User: What is the target, and where does the binder sit?

Model: It is a type III effector from Gammaproteobacteria, possibly a single domain. The binder, a nanobody, sits on a patch of helices and adjoining loops. Every structure and binding effect discussed here is computed, not measured.

User: Here is the target: MNATDATSDTAALTEESLLQLLETRPNEVEFEQVMAIIDAHYDYTPTRFINGVKGDQVINAAGENEGSCRIFAFAQRHELNTARTLACFGRFYRDDVLDQLNGKNHPNIRVFMRHGWAGIQFDGNPLTPRKLH

And the starting nanobody: QVQLVESGGGLVQAGGSLRLSCAASGRISSDYLMGWFRQAPGKERESVAAIDFFFDTTHYADSVKGRFTISRDNSKNTVYLQMNSLKPEDTAVYYCAALNLSGTSNREGYIYWGQGTQVTVSS

Predicted structure:
């Protein structure tokens, strides 16, 4: 076990270590790391969700944009604010979106920046905690 | 509540420089993204530059990279836009904006806008 770095690759495989990393070194969070942690702790069910408001929204069918679906469900469960939720997208947010301020890629990220949690609506529950025994 | 007041706009010849200021009244935390937008007559508002307080990074639209610099002075609660090598196509009303990214599923965030300051670049 790493004595001095709770955010090592091994430590980053737990929910608790990810939540701590989001608080202390959010620029080190990577999308693939978040996906691995969610899939290790939850069973995922494809779920339709809306992001945004009428006139400025993404309607995601069940099975579409499943990384966004996972992140928004995970973040909602842990009551993460908008900033920490965006950080879960890793370089897709901090590089792709922020370095293309007028871009149209990653529409779920860009719409969530504009409307935040008020715009998020799930038709069901995408994440079910995985039983340990 | 956050109120934003822009200043520093004006008329300048092409190739010249201007520095815009955006003074915020109210609390700005590390969960904010602040930036400058502009809108020319008959065009949609576009983002110019942003400073992300959470990652402590700066970002620019392609059209202004290398010419504009966004910065902040936390002691004055102020964000600046240094605009160099100005071109006629930079003519617009420039708006300061603050995106409050601290909202949760149980609490709303807000976007706050200044009133705008006119920048006119003559050829």
């Amino acid at each position: 076990m790493n004595a001095t770095d709770a955010t090592s690759d091994t430590a980053a495989l737990t929910e608790e270590s990810l939540l701590q990393l989001l608080e202390t070194r959010p620029n080190e969070v990577e999308f693939e790391q978040v996906m691995a942690i969610i899939d290790a702790h939850y069973d995922y069910t494809p779920t339709r969700f809306i992001n945004g408001v009428k006139g400025d929204q993404v309607i995601n069918a069940a099975g579409e944009n499943e990384g966004s679906c996972r992140i928004f469900a995970f973040a909602q469960r842990h009551e993460l604010n908008t900033a920490r939720t965006l950080a879960c997208f890793g370089r897709f947010y901090r590089d792709d979106v922020l370095d293309q301020l007028n871009g149209k890629n990653h529409p779920n990220i860009r719409v969530f920046m504009r409307h935040g949690w008020a715009g998020i609506q799930f038709d069901g529950n995408p994440l079910t905690p995985r039983k340990l025994h | 509540q956050v109120q934003l007041v822009e200043s520093g706009g004006g008329l300048v010849q092409a190739g010249g420089s201007l520095r815009l200021s955006c003074a915020a009244s109210g609390r700005i935390s590390s969960d904010y993204l602040m930036g400058w937008f502009r809108q020319a007559p008959g065009k949609e508002r576009e983002s110019v530059a942003a400073i992300d307080f959470f990652f402590d990074t700066t970002h620019y639209a392609d059209s202004v990279k290398g010419r504009f610099t966004i910065s902040r002075d936390n002691s004055k609660n102020t964000v600046y836009l240094q605009m160099n090598s100005l071109k006629p196509e930079d003519t617009a009303v420039y708006y300061c904006a603050a995106l409050n990214l601290s909202g949760t599923s149980n609490r709303e965030g807000y976007i706050y806008w200044g009133q705008g300051t006119q920048v006119t670049v003559s050829s």

Numbering runs sequentially along each chain, with no antibody scheme. The first trial changes binder L to P at position 33 and T to S at 104. L33, in CDR1, grazes target Y93, L98 and M113; T104, in CDR3, rests against target N81. Could you check whether this makes a stronger partner?

Model: No, a far weaker one is predicted, with no reliable pose. Proline may distort the backbone, but neither substitution is tested alone.

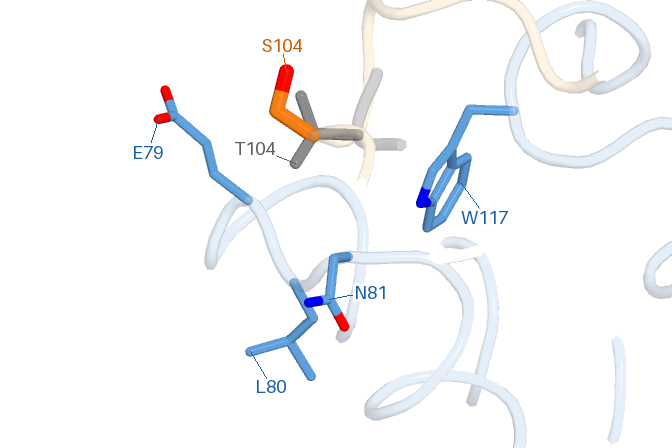
T to S at position 104, old side chain gray and new orange, with target E79, L80, N81 and W117 in blue. In every panel, a dashed line is a polar contact in that particular model; some don't hold up in repeat predictions, and the text doesn't count them.

User: In CDR2, D52 hydrogen-bonds to target Y93 and lies against target L98. With D to M at position 52, is binding tightened or loosened?

Model: Loosened, by the look of the prediction. Methionine touches Y93 without the hydrogen bond, suggesting that this tyrosine prefers a polar partner.

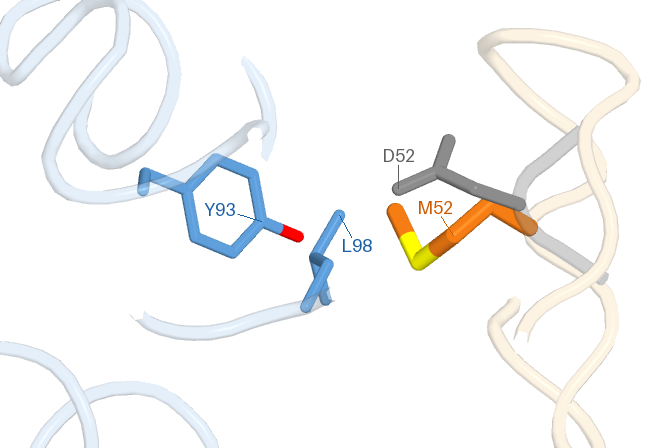
D to M at position 52, with target Y93 and L98.

User: Is D to G at position 52, with N to T at 106, an upgrade? N106, in CDR3, hydrogen-bonds to target E79.

Model: No, a large predicted downgrade. Neither new residue holds a contact, and binder F54 and F55 lose some packing. Removing both hydrogen bonds probably contributes.

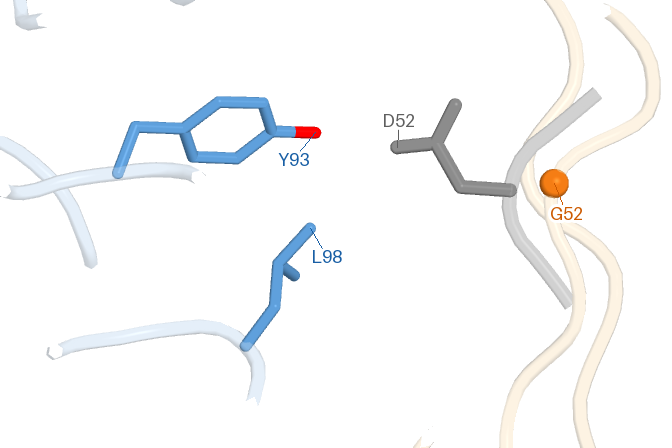
D to G at position 52, with target Y93 and L98.

User: In CDR3, S102 brushes target N81 and S105 rests on target W117. How do S to V at position 102 and S to D at 105 change affinity?

Model: They are expected to lower it sharply. Both positions lose contact, and binder L101 loses its backbone hydrogen bond to target T82. The loop seems displaced, and new packing elsewhere does not compensate.

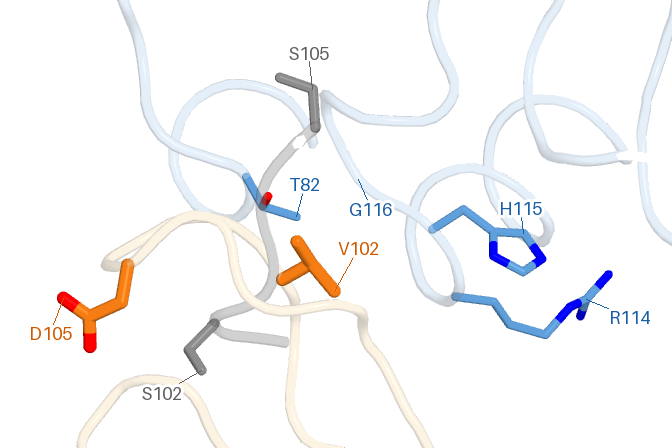
S to V at position 102 and S to D at 105, the old binder overlaid on the new pose, with target T82, R114, H115 and G116.

User: In CDR1, D31 meets the target through a salt bridge to R84, a hydrogen bond to N81 and packing against A83. Is a variant with D to L at position 31 and S to A at 105 worse at binding?

Model: Yes, far worse in the prediction. Leucine loses those contacts, and alanine only skims target Q76 and W117. The missing charge is a plausible cause, though this pair cannot establish it.

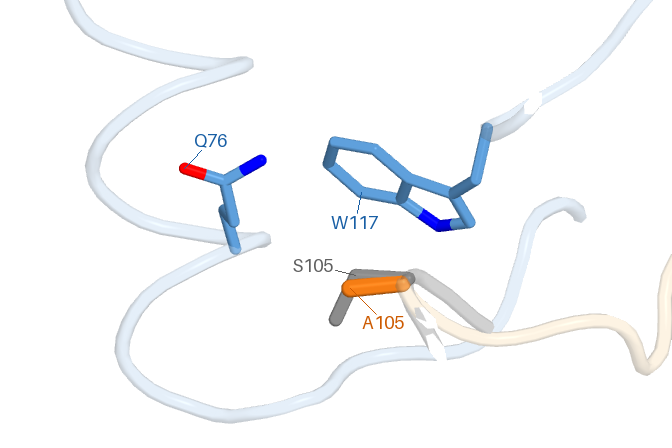
S to A at position 105, with target Q76 and W117.

User: In CDR2, F54 lies against target P26, A83 and R84. Assess whether F to P at position 54, with S to Y at 102, damages binding.

Model: It does; predicted binding suffers badly. Proline merely grazes target A83, and tyrosine target N81 and T82. Lost packing or a strained CDR2 could be responsible.

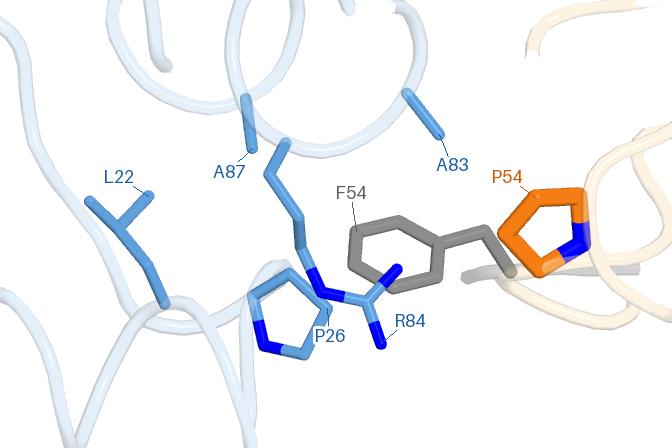
F to P at position 54, with target P26, A83 and R84.

User: Could you check whether D to V at both positions 31 and 52 makes a stronger partner? These aspartates engage target R84 and Y93, respectively.

Model: No, a much weaker one is predicted. There is no dependable pose to inspect, but valine cannot supply either polar interaction.

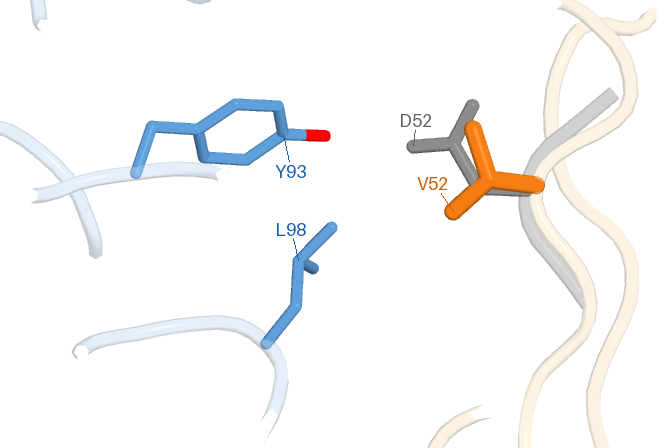
D to V at position 52, overlaid on the earlier pose, with target Y93 and L98.

User: With F to L at position 54, replacing the ring against target P26, A83 and R84, is binding tightened or loosened?

Model: Tightened, according to the model, and L54 enters the working design. Leucine touches the same residues, so the contacts do not explain the gain.

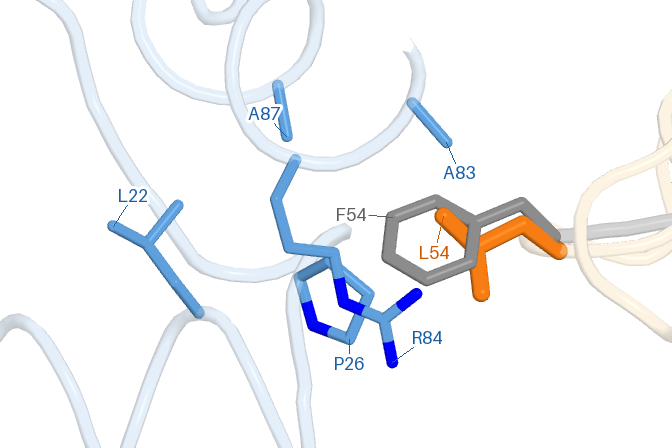
F to L at position 54, with target P26, A83 and R84.

User: In CDR3, L101 forms backbone hydrogen bonds with target T82 and A83, and packs against both and L86. Is L to F at position 101 an upgrade, together with N to G at 106, the partner of target E79?

Model: Yes, a predicted upgrade, and both are kept. Phenylalanine preserves leucine's contacts and reaches target M113, while glycine gives up E79 and brushes target A118. The ring may fill this hydrophobic patch better, but neither substitution can take sole credit.

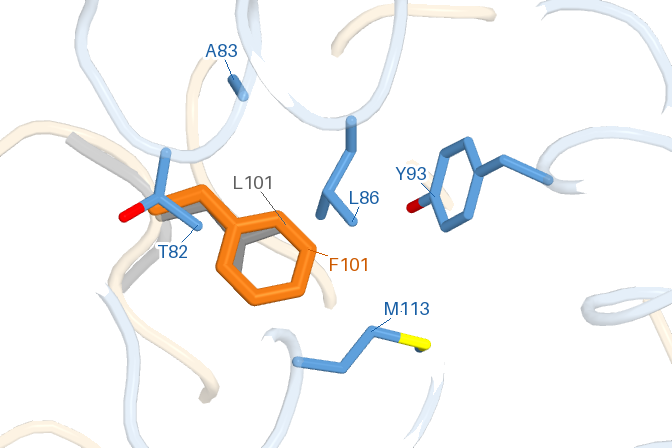
L to F at binder position 101, with target T82, A83, L86, Y93 and M113.

User: In CDR2, H59 lies against target L98 and L101 and hydrogen-bonds to target D99 and the L98 backbone. How does H to F at position 59 change affinity?

Model: It probably lowers it, the prediction says. Phenylalanine keeps the packing but cannot make those hydrogen bonds, and binder D52 and F55 lose contacts too. A polar ring seems to suit this spot.

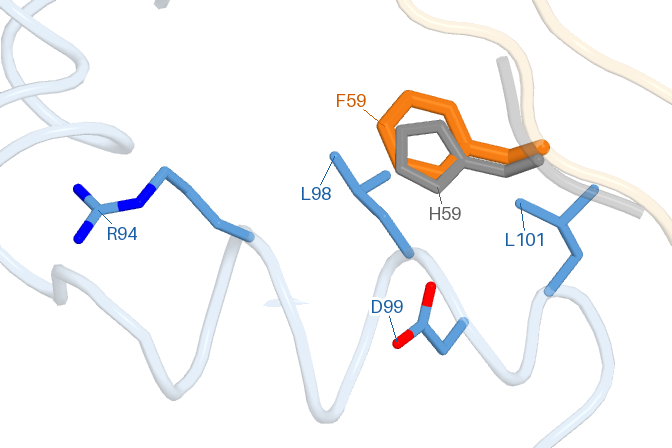
H to F at position 59, with target R94, L98, D99 and L101.

User: In CDR3, G103 hydrogen-bonds through its backbone to target T82. Is a variant with G to M at position 103 and D to Y at the salt-bridging position 31 worse than the working design?

Model: Yes, its computed binding is far worse. Tyrosine finds no lasting contact, methionine leans on target N81, and binder F101 lets go of T82. Both lost charge and added bulk may matter.

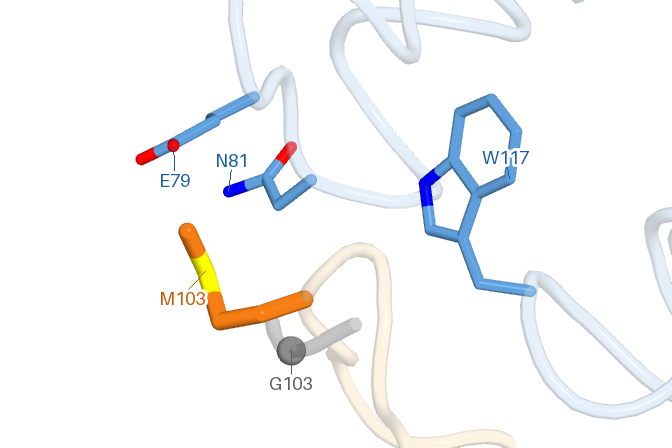
G to M at position 103, with target E79, N81 and W117.

User: Binder D52 still hydrogen-bonds to target Y93. Assess whether D to Q at position 52 damages binding.

Model: It doesn't; predicted binding is stable. Glutamine keeps the bond and touches target L98, suggesting that the charge is dispensable here. The working design retains D52.

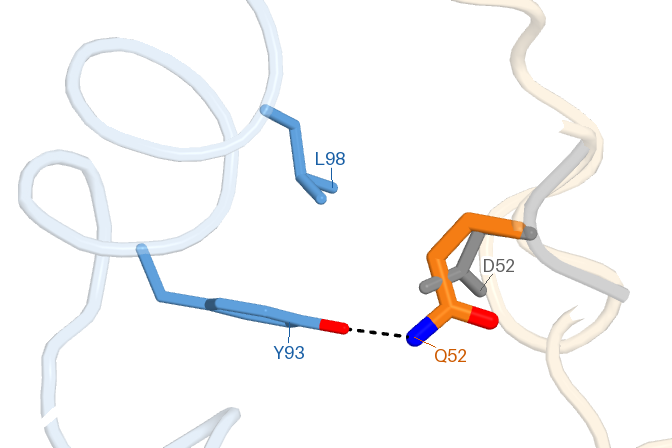
D to Q at position 52, with target Y93 and L98.

User: Could you check whether D to N at that same position gives the target a stronger partner?

Model: No, an equivalent one is predicted, so D52 stays. Asparagine also bonds to target Y93, supporting the idea that the hydrogen bond is what counts.

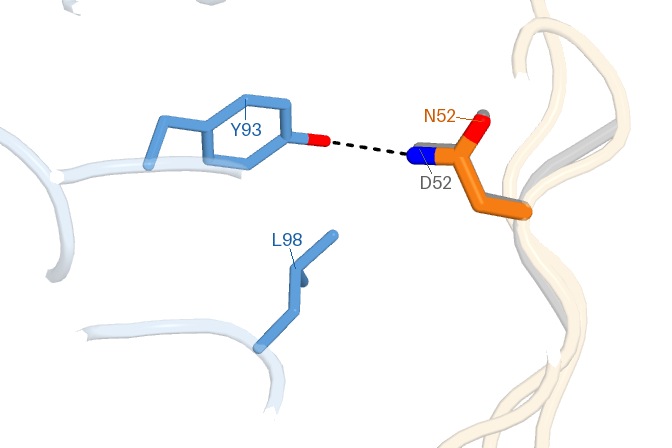
D to N at position 52, with target Y93 and L98.

User: In CDR2, F55 nestles among target P26, N27, A87, Y93 and R94. In CDR3, Y110 lies against target T82 and M113 through G116, hydrogen-bonding to the target backbone at F112 and M113. With F to D at position 55 and Y to Q at 110, is binding tightened or loosened?

Model: Greatly loosened, as modelled. Aspartate makes only a hydrogen bond to target N27, and glutamine has no stable contact. Losing two broad aromatic surfaces is the likely cost, in unknown shares.

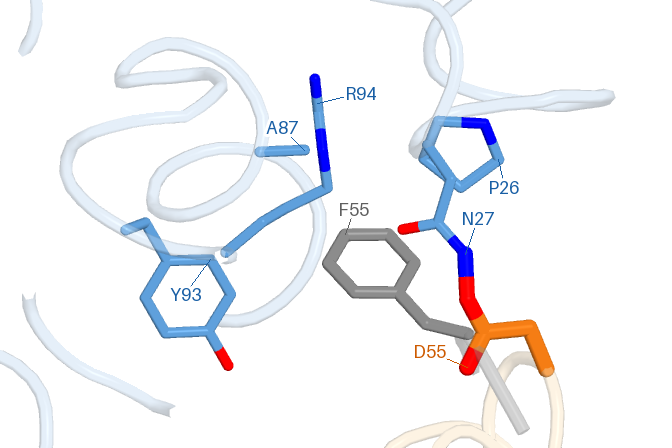
F to D at position 55, with target P26, N27, A87, Y93 and R94.

User: In CDR3, I111 rests against target R114. Is I to Y at position 111, with D to G at 52, an upgrade?

Model: No, a steep predicted downgrade, without a trustworthy pose. Glycine has no side chain to bond with target Y93, but the new tyrosine's part is unresolved.

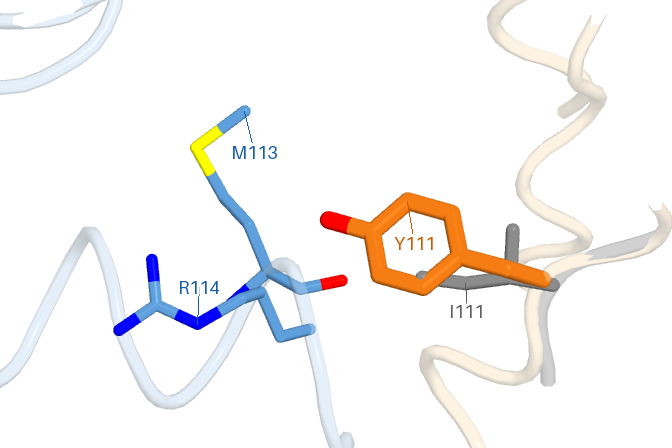
I to Y at position 111, overlaid on the earlier pose, with target M113 and R114.

User: How does D to L at position 31, on its own, change affinity? The aspartate still engages target N81, A83 and R84.

Model: It is expected to lower it greatly. Leucine makes no lasting contact, and binder F101 loses its backbone bonds to target T82 and A83. D31's polar interactions appear to help position the binder well beyond CDR1.

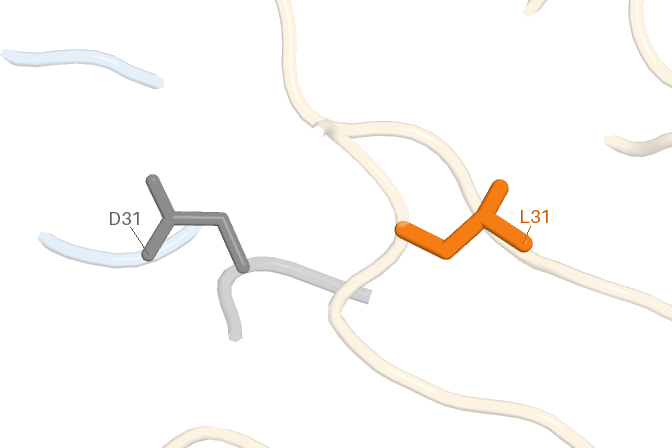
D to L at position 31, the old binder overlaid on the new pose, with no target residue near enough to draw.

User: Binder L33 grazes target Y93, L98 and M113, and L99, in CDR3, also brushes that methionine. Is a variant with L to F at position 33 and L to Y at 99 worse at binding?

Model: No, it is predicted to be equivalent, and neither is kept. Both rings settle against target M113, and F33 against target L98, but binder H59 loses its bond to target D99. The gains and loss may cancel.

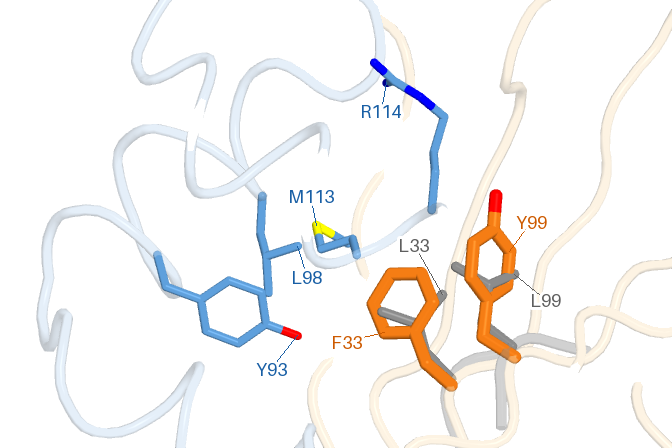
L to F at position 33 and L to Y at 99, with target Y93, L98, M113 and R114.

User: In CDR3, R107 and G109 have no consistent contact with the target. Assess whether R to G at position 107 and G to V at 109 damage binding.

Model: They don't; predicted binding improves, and both are kept. G107 forms backbone hydrogen bonds with target W117 and A118, and V109 packs against target R114 and H115, although binder H59 loses its bond to the target L98 backbone. Glycine may let the loop approach while valine adds surface, but their effects are not separated.

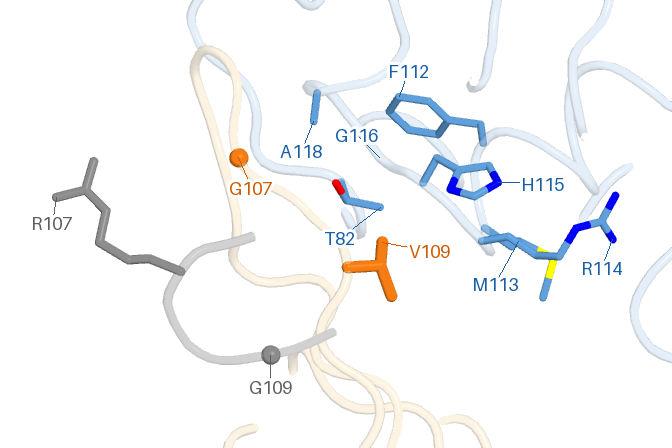
R to G at position 107 and G to V at 109, the old binder overlaid on the new pose, with target residues including R114, H115 and A118.

User: Which design is best overall?

Model: The one combining F to L at position 54, L to F at 101, N to G at 106, R to G at 107 and G to V at 109. It has a confidently modelled interface and is predicted to bind far better than the start: QVQLVESGGGLVQAGGSLRLSCAASGRISSDYLMGWFRQAPGKERESVAAIDFLFDTTHYADSVKGRFTISRDNSKNTVYLQMNSLKPEDTAVYYCAALNFSGTSGGEVYIYWGQGTQVTVSS

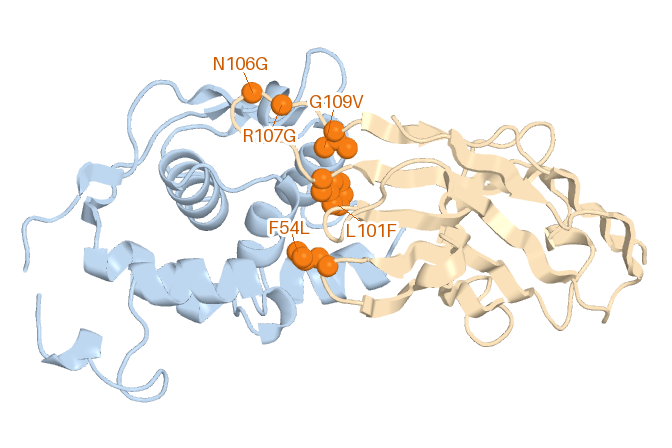
The final complex, target pale blue and binder pale orange, with side chains that differ from the start as orange spheres.

User: What does this target want from a binder?

Model: The predictions favor polar anchors around hydrophobic packing. The anchors are aspartate at binder position 31 for target N81 and R84, a hydrogen-bonding D, N or Q at 52 for target Y93, and histidine at 59 for target D99. For packing, they favor leucine at 54 and phenylalanine at 55 near target P26, and a large hydrophobic residue at 101 reaching target L86 and M113. Glycines at 103 and 107 suit backbone pairing with the target, and valine at 109 suits target R114 and H115. The evidence for position 55 and CDR3 comes only from paired substitutions.

The predictions argue against hydrophobic replacements for the polar anchors and, less certainly, against proline at 33 or 54, bulk at 102 or 103, and removing the rings at 55 and 110 together.